The target is a biotin/lipoyl-containing protein from Bacilli.

Target sequence: MPKEIFMPKLSSTMEIGTLLQWFKEEGDSVEIGEPLFEIMTDKINIEVEAYDDGVFLKKYYEADDQIPVNAVIGYIGEANEQVPSEPPAQSDEASSEDSGTSSPSEPYVSTEAAP

Starting minibinder: PSYMEMSPEDRSLHRRFLKKAMRYLKREYARQGREFTPQDRFDFMMRVREGMRDARMREIYRRVVEQ

Predicted structure:
Amino acid sequence: MPKEIFMPKLSSTMEIGTLLQWFKEEGDSVEIGEPLFEIMTDKINIEVEAYDDGVFLKKYYEADDQIPVNAVIGYIGEANEQVPSEPPAQSDEASSEDSGTSSPSEPYVSTEAAP
Amino acid sequence: PSYMEMSPEDRSLHRRFLKKAMRYLKREYARQGREFTPQDRFDFMMRVREGMRDARMREIYRRVVEQ
């Protein structure tokens, strides 16, 4: 089964990220930890590394596209694996709701590395 | 701490550690039947990138990749 590449959510208020560039092209080998794409938010630019290894099978978006958080932007899998020609519906719910005020107080982050 | 702001040596260490750690975590979550969501993976990646600012953390990462 091919693995989905998602637009990550960088903050609780982020709804859309802008794709700045891809660091891989379709047909390339991808290893976990290699840079895969770069995005821009209203605050910062960030490089996103791959968290799956395989072959980069499909990209659905190009530089300067604005992409909703959690949208599927591409696939990684085995060579010649079939993938949708269009991005699928979000596997988790992608909210188009108004701002729901659930109260995440603030992003908290441990400075400890995972063991 | 942008990936591009790191030295070539630090970028290599960052990538090698992420590769090892992400593979382990992905397999561990799959074995437990738990969802290692794309957001969880991204949050972990950002934590590691932040740790690259700290020389102690870089040394820990180096020891892990040499195992």
């Amino acid at each position: 089964m091919p693995k989905e590449i998602f637009m990550p959510k960088l903050s609780s208020t982020m709804e859309i990220g802008t794709l700045l560039q891809w660091f891989k092209e379709e047909g390339d080998s991808v290893e976990i930890g290699e840079p895969l794409f770069e995005i821009m938010t209203d605050k910062i630019n960030i490089e996103v590394e791959a968290y799956d290894d395989g072959v980069f099978l499909k990209k659905y978006y190009e530089a300067d596209d604005q992409i909703p958080v959690n949208a599927v932007i591409g696939y990684i899998g085995e060579a010649n694996e079939q993938v949708p020609s269009e991005p699928p519906a979000q596997s988790d719910e992608a909210s188009s709701e108004d701002s729901g005020t659930s109260s995440p107080s603030e992003p908290y982050v441990s400075t400890e590395a995972a063991p | 701490p942008s990936y591009m702001e790191m030295s070539p040596e630090d970028r290599s260490l960052h990538r090698r550690f992420l590769k090892k750690a992400m593979r382990y975590l992905k397999r561990e979550y799959a074995r437990q039947g738990r969802e290692f969501t794309p957001q969880d993976r991204f949050d972990f990646m950002m934590r590691v990138r932040e740790g690259m600012r700290d020389a102690r953390m870089r040394e820990i990462y180096r020891r892990v990749v040499e195992q």

All structures and outcomes here are computational predictions, and none has been measured experimentally.

The first variant carries p.Phe42Lys, and the modelled interface deteriorates. In the starting design, Phe42 on binder helix 2 rests against target Pro8, Leu10 and Val48; with lysine there, the binder cannot be placed reliably. This nonpolar patch probably needs a broad hydrophobic side chain and offers no compensation for burying a charge. The starting design remains the running best.

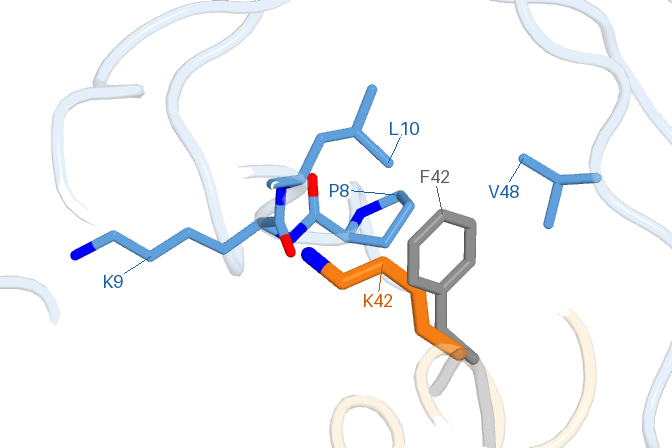
p.Phe42Lys laid onto the earlier pose beside target Pro8, Lys9, Leu10 and Val48, with the old side chain gray, the new one orange and target residues blue. Only one of the repeated predictions is pictured each time, with dashes for its possible hydrogen bonds; the description keeps to bonds found in a majority of the models.

With p.Arg47Leu, predicted affinity is essentially unchanged. Neither side chain at this position on binder helix 2 makes a consistent contact with the target, which may explain why the charge is dispensable. The replacement is not kept.

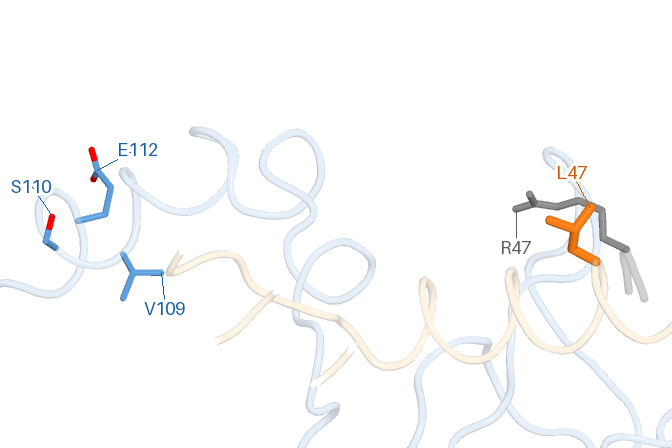
p.Arg47Leu, shown with target Val109, Ser110 and Glu112.

The variant p.Leu18Lys/p.Phe44Trp/p.Arg49Leu lowers predicted affinity and is discarded. Its binding pose is uncertain, so only the old contacts offer clues. Binder Arg49, on helix 2, forms salt bridges with target Glu47 and Glu49 and a hydrogen bond to the Glu47 backbone, none of which a leucine side chain can supply. Binder Leu18, on helix 1, grazes target Ile32, Gly33 and Glu49, while binder Phe44 has no regular partner. Losing the arginine is a plausible cause, but the three effects cannot be separated.

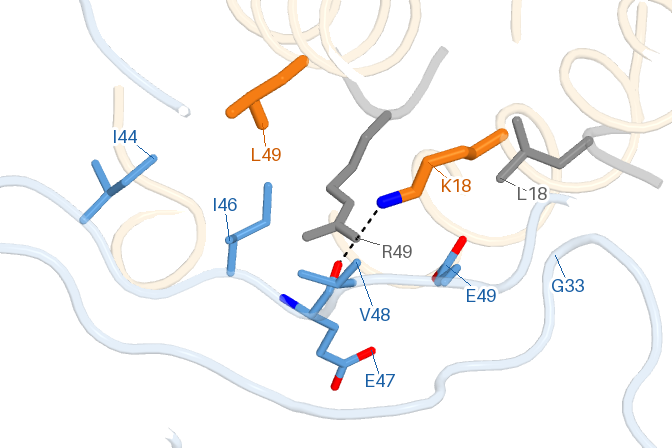
p.Leu18Lys and p.Arg49Leu, shown with target Gly33, Ile44, Ile46, Glu47, Val48 and Glu49.

Introducing p.Arg23His leaves the modelled interface about as good as before. The helix 1 arginine only brushes target Asp53, and histidine gives up that contact, which appears to contribute little. The running best keeps arginine.

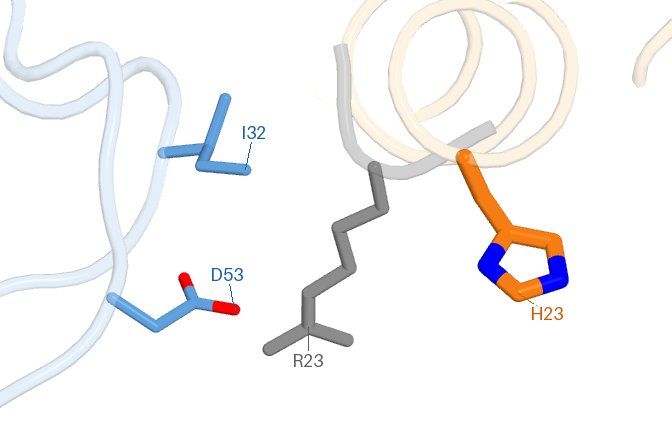
p.Arg23His, shown with target Ile32 and Asp53.

For p.Leu18Lys/p.Arg49Met, predicted affinity falls. Again no dependable pose emerges, this time with binder Phe44 intact. Methionine has length but lacks the charge to pair with target Glu47 and Glu49. However, both variants lacking binder Arg49 also put lysine at position 18, near target Ile32, so either change or both may be responsible. Neither is retained.

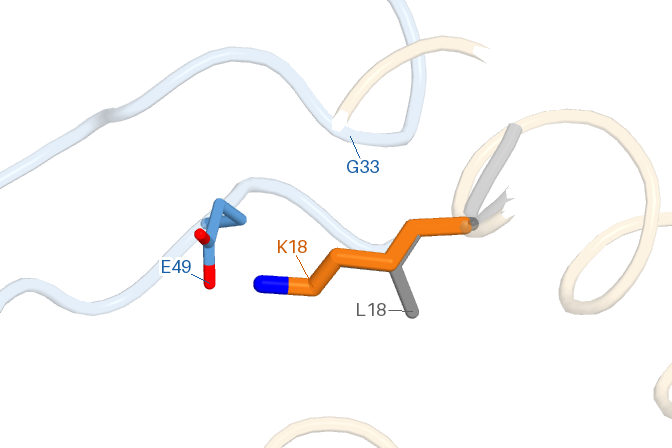
p.Leu18Lys laid onto the earlier pose, with target Gly33 and Glu49.

The pair p.Met4Gln/p.Met57Phe makes no appreciable difference to predicted affinity. Met4, in the binder's N-terminal loop, has only a glancing contact with target Glu47, and glutamine makes no lasting one. Position 57 on helix 3 engages the target in neither form. The pair is set aside.

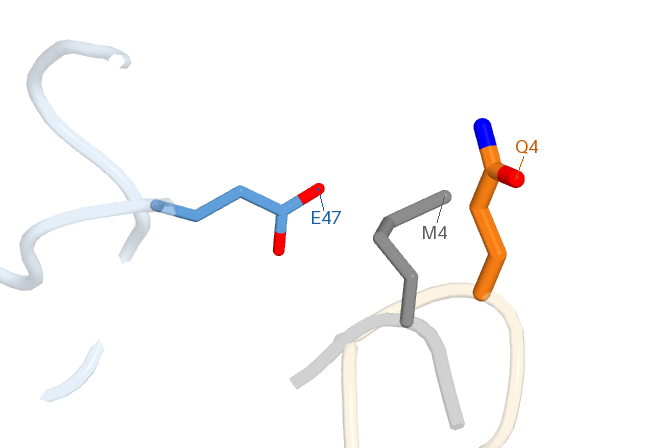
p.Met4Gln, shown with target Glu47.

With p.Met4Phe/p.Pro38Gln/p.Met45Ala, the modelled interface improves. Where methionine only skimmed target Glu47, binder Phe4 lies against target Phe23, Pro35 and Glu47. On helix 2, Gln38 keeps the proline's contact with target Phe6, and position 45 exchanges target Glu49 for Tyr51 as it shrinks to alanine. An aromatic ring meeting a phenylalanine and a proline is an attractive explanation, but the binder also repositions and no replacement is tested alone. All three enter the new running best.

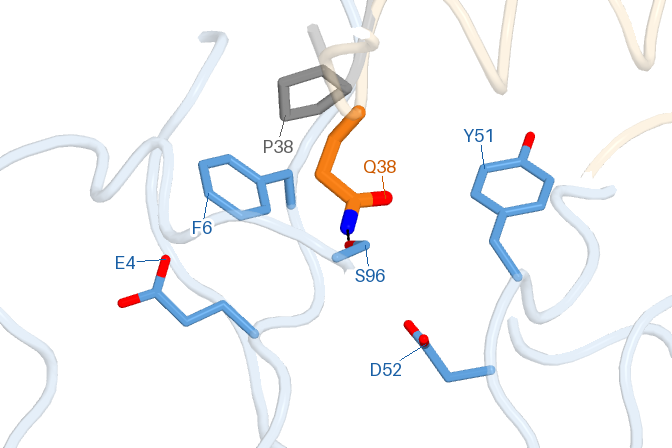
p.Pro38Gln, with the old binder laid onto the new pose and target Glu4, Phe6, Tyr51, Asp52 and Ser96 drawn.

Predicted affinity for p.Tyr24Phe/p.Arg27Trp/p.Gln38Leu is level with the running best. Binder Leu38 touches target Glu4 as well as Phe6, without evident benefit, and helix 1 positions 24 and 27 have no stable target partners before or after. The variant is not adopted.

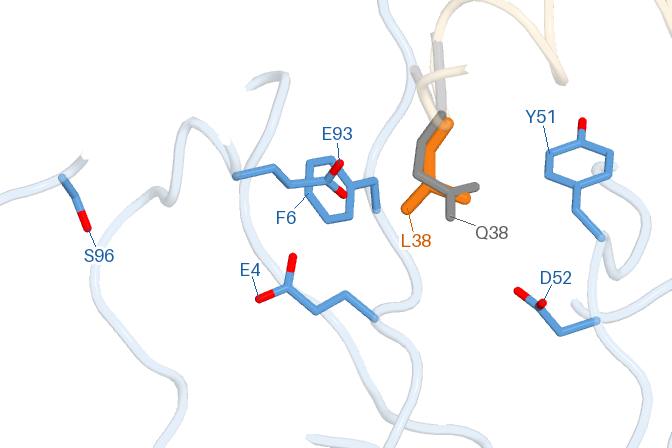
p.Gln38Leu, shown with target Glu4, Phe6, Tyr51, Asp52, Glu93 and Ser96.

Combining p.Lys20Leu/p.Ile60Val/p.Gln67Arg also leaves predicted affinity steady. These positions lie on helix 1, helix 3 and the binder's C-terminus, respectively, and none holds a contact with the target in either form. None of the replacements carries forward.

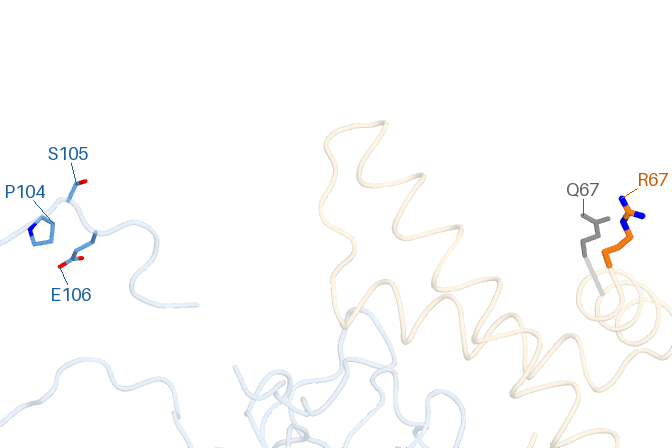
p.Gln67Arg, shown with target Pro104, Ser105 and Glu106.

In p.Arg23Ala/p.Arg41Met/p.Tyr61Met, the modelled interface neither improves nor deteriorates overall. Met41 on helix 2 leans on target Tyr51 as arginine does, while binder positions 23 and 61 remain unengaged. The binder settles differently and its Lys26 gains a salt bridge with target Asp52, but this brings no net advantage. The running best stands.

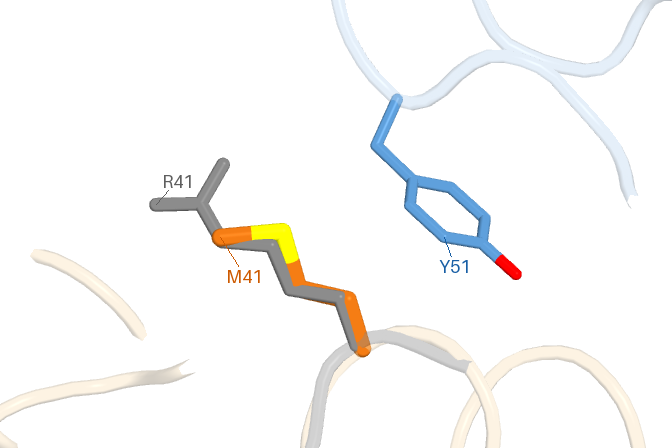
p.Arg41Met, with the old binder laid onto the new pose and target Tyr51 drawn.

The single replacement p.Tyr61Phe is neutral for predicted affinity. It removes a hydroxyl from a helix 3 residue that has no persistent target contact with or without it. Tyrosine stays.

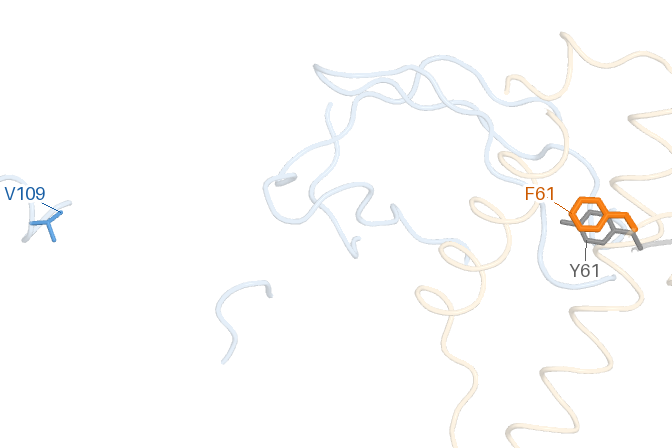
p.Tyr61Phe, shown with target Val109.

With p.Glu35Arg/p.Gln38Ala, predicted affinity again holds roughly constant. Binder Ala38 still meets target Phe6, suggesting that a small side chain suffices there. In an altered pose, the binder's previously unengaged loop position 35 forms a salt bridge with target Glu97 and a hydrogen bond to the backbone of target Asp92. Both belong to a serine-rich, acidic tail that is probably flexible, which could limit the value of such contacts. The pair is not kept.

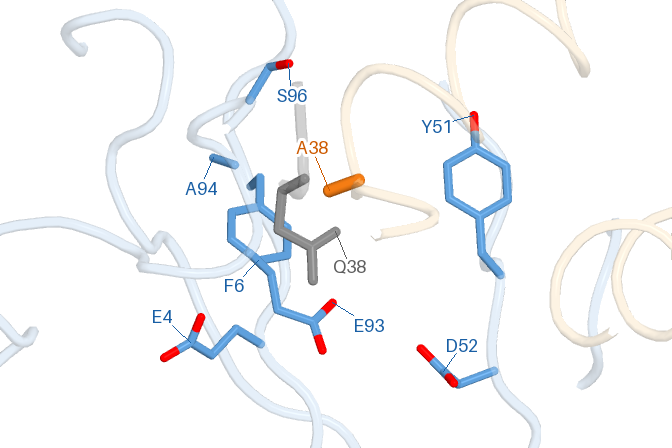
p.Gln38Ala, shown with target Glu4, Phe6, Tyr51, Asp52, Glu93, Ala94 and Ser96.

The variant p.Lys26Arg/p.Phe44Ser/p.Arg47Ser yields a modelled interface of similar quality. None of these positions, on helices 1 and 2, contacts the target consistently in this variant or the running best. The binder moves and its Leu18 comes to rest on target Ile32, with no overall gain. The replacements are dropped.

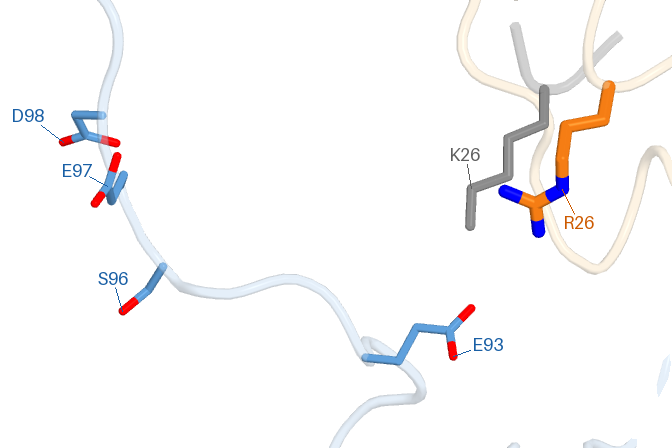
p.Lys26Arg, shown with target Glu93, Ser96, Glu97 and Asp98.

Predicted affinity shows no clear response to p.Asp43Val. Although the helix 2 aspartate is opposite in charge to target Lys9, the two scarcely meet, so valine probably forfeits little in losing the contact. Aspartate is retained.

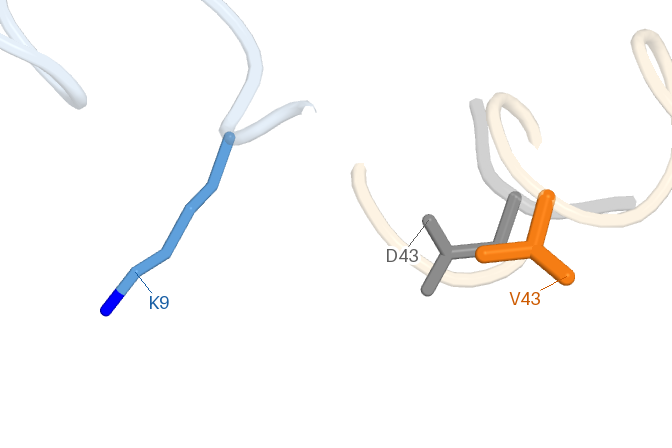
p.Asp43Val, shown with target Lys9.

With p.Arg41Gln, predicted affinity rises. The shorter, neutral glutamine stays against target Tyr51, and the new contacts appear elsewhere. Binder His14 adds packing against target Glu49, and binder Lys26 forms a hydrogen bond to the target Tyr51 backbone and a salt bridge with target Asp52. Glutamine may let helix 1 sit more favorably. The salt bridge alone is an unlikely explanation, since it also appears in the Met41 variant without a gain. This variant becomes the running best.

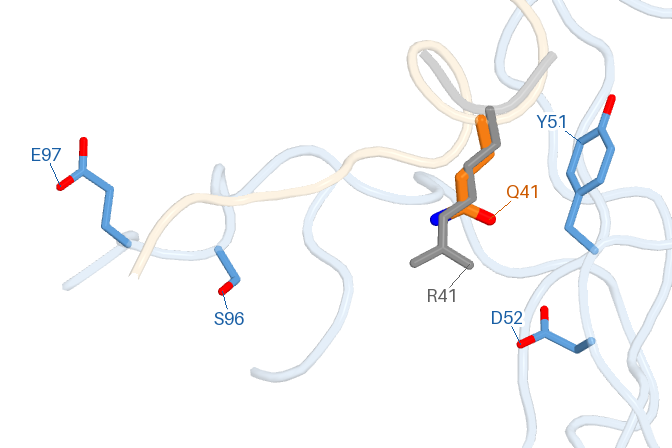
p.Arg41Gln, shown with target Tyr51, Asp52, Ser96 and Glu97.

On introducing p.Met22Glu/p.Phe42Met, the modelled interface deteriorates. Met22 on helix 1 covers target Ile32 and Tyr51, whereas glutamate makes only marginal contact with Ile32. Binder Phe42 spans target Pro8, Leu10, Val48 and Tyr51, of which methionine keeps only Pro8. Binder Gln38 gains contact with target Tyr51, but binder Tyr3 loses its packing on target Glu47, and binder Arg15 leaves target Gly33 and Glu34. Both replacements reduce hydrophobic coverage, and one brings a negative charge to an acidic face, so either could contribute. The pair is discarded.

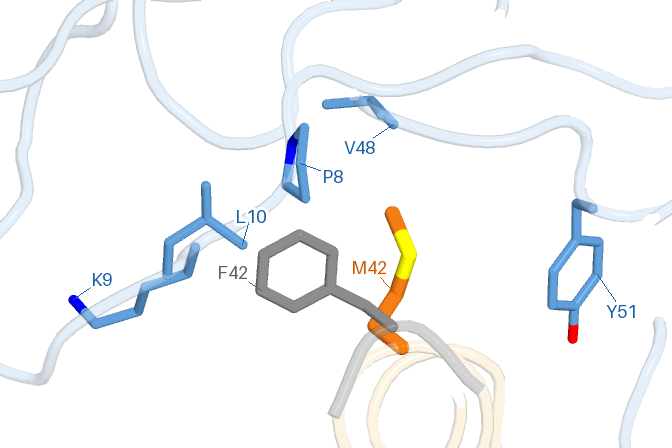
p.Phe42Met, shown with target Pro8, Lys9, Leu10, Val48 and Tyr51.

For p.His14Phe/p.Met22Phe, predicted affinity rises sharply. On helix 1, position 14 gives up a hydrogen bond and packing with target Glu49 and lies instead on target Gly33, where the absence of a side chain can let a ring approach the backbone. Binder Phe22 keeps the methionine's partners, target Ile32 and Tyr51, and may fit them more snugly with its broad, rigid ring. Packing is lost between binder Tyr3 and target Glu47, binder Arg15 and target Glu34, and binder Leu18 and target Glu49. The contacts alone therefore do not account for the size of the gain, and neither replacement can be credited separately. Both are kept.

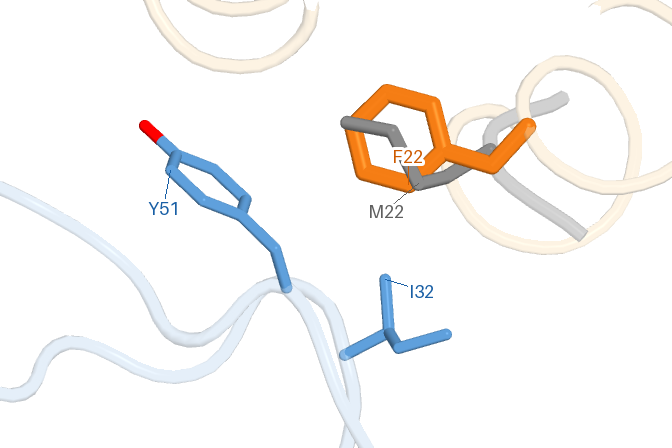
p.Met22Phe, shown with target Ile32 and Tyr51.

The best design overall carries p.Met4Phe/p.His14Phe/p.Met22Phe/p.Pro38Gln/p.Arg41Gln/p.Met45Ala. Its interface is modelled with confidence, and its predicted affinity is far above that of the starting design.

Final minibinder: PSYFEMSPEDRSLFRRFLKKAFRYLKREYARQGREFTQQDQFDFAMRVREGMRDARMREIYRRVVEQ

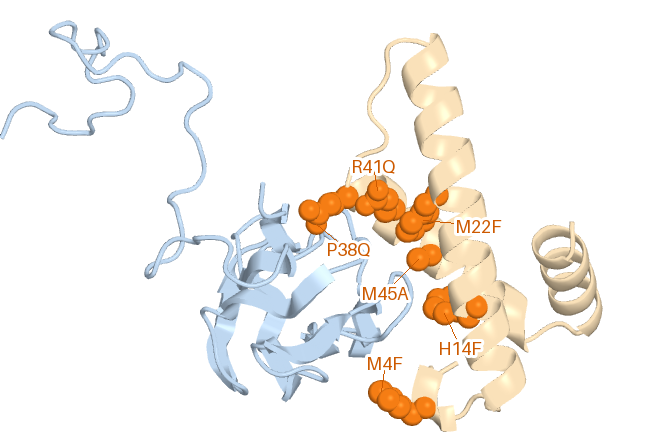
The whole final complex, with the target pale blue, the binder pale orange and side chains that differ from the start as orange spheres.

For this target, the predictions favor aromatic side chains on the nonpolar patches. Binder Phe42 is the best supported, covering target Pro8, Leu10, Ile46, Val48 and Tyr51 in the final model. Phenylalanine is also favored at binder position 4 against target Phe23 and Pro35, at 14 over target Gly33, and at 22 against target Ile32 and Tyr51, although these were introduced only in combinations. Glutamine is preferred to arginine at binder position 41, beside target Tyr51. Alanine is accommodated at 45, and position 38 accepts varied side chains against target Phe6.

Polar contacts complete the modelled interface. Positive side chains meet the target's glutamates, with binder Arg49 paired to Glu47 and Glu49 and binder Lys19 to Glu31. Binder Ser2 and the Tyr3 backbone hydrogen-bond to target Glu47, while binder Gln38 and Gln39 bond to the backbone of target Glu4 and Lys9, respectively. Of these residues, Ser2, Tyr3, Lys19 and Gln39 are never varied.

The predictions argue against lysine at binder position 42, against glutamate at 22 together with methionine at 42, and against lysine at 18 together with loss of Arg49. They show little return from changing helix 3 or reaching for the target's acidic tail.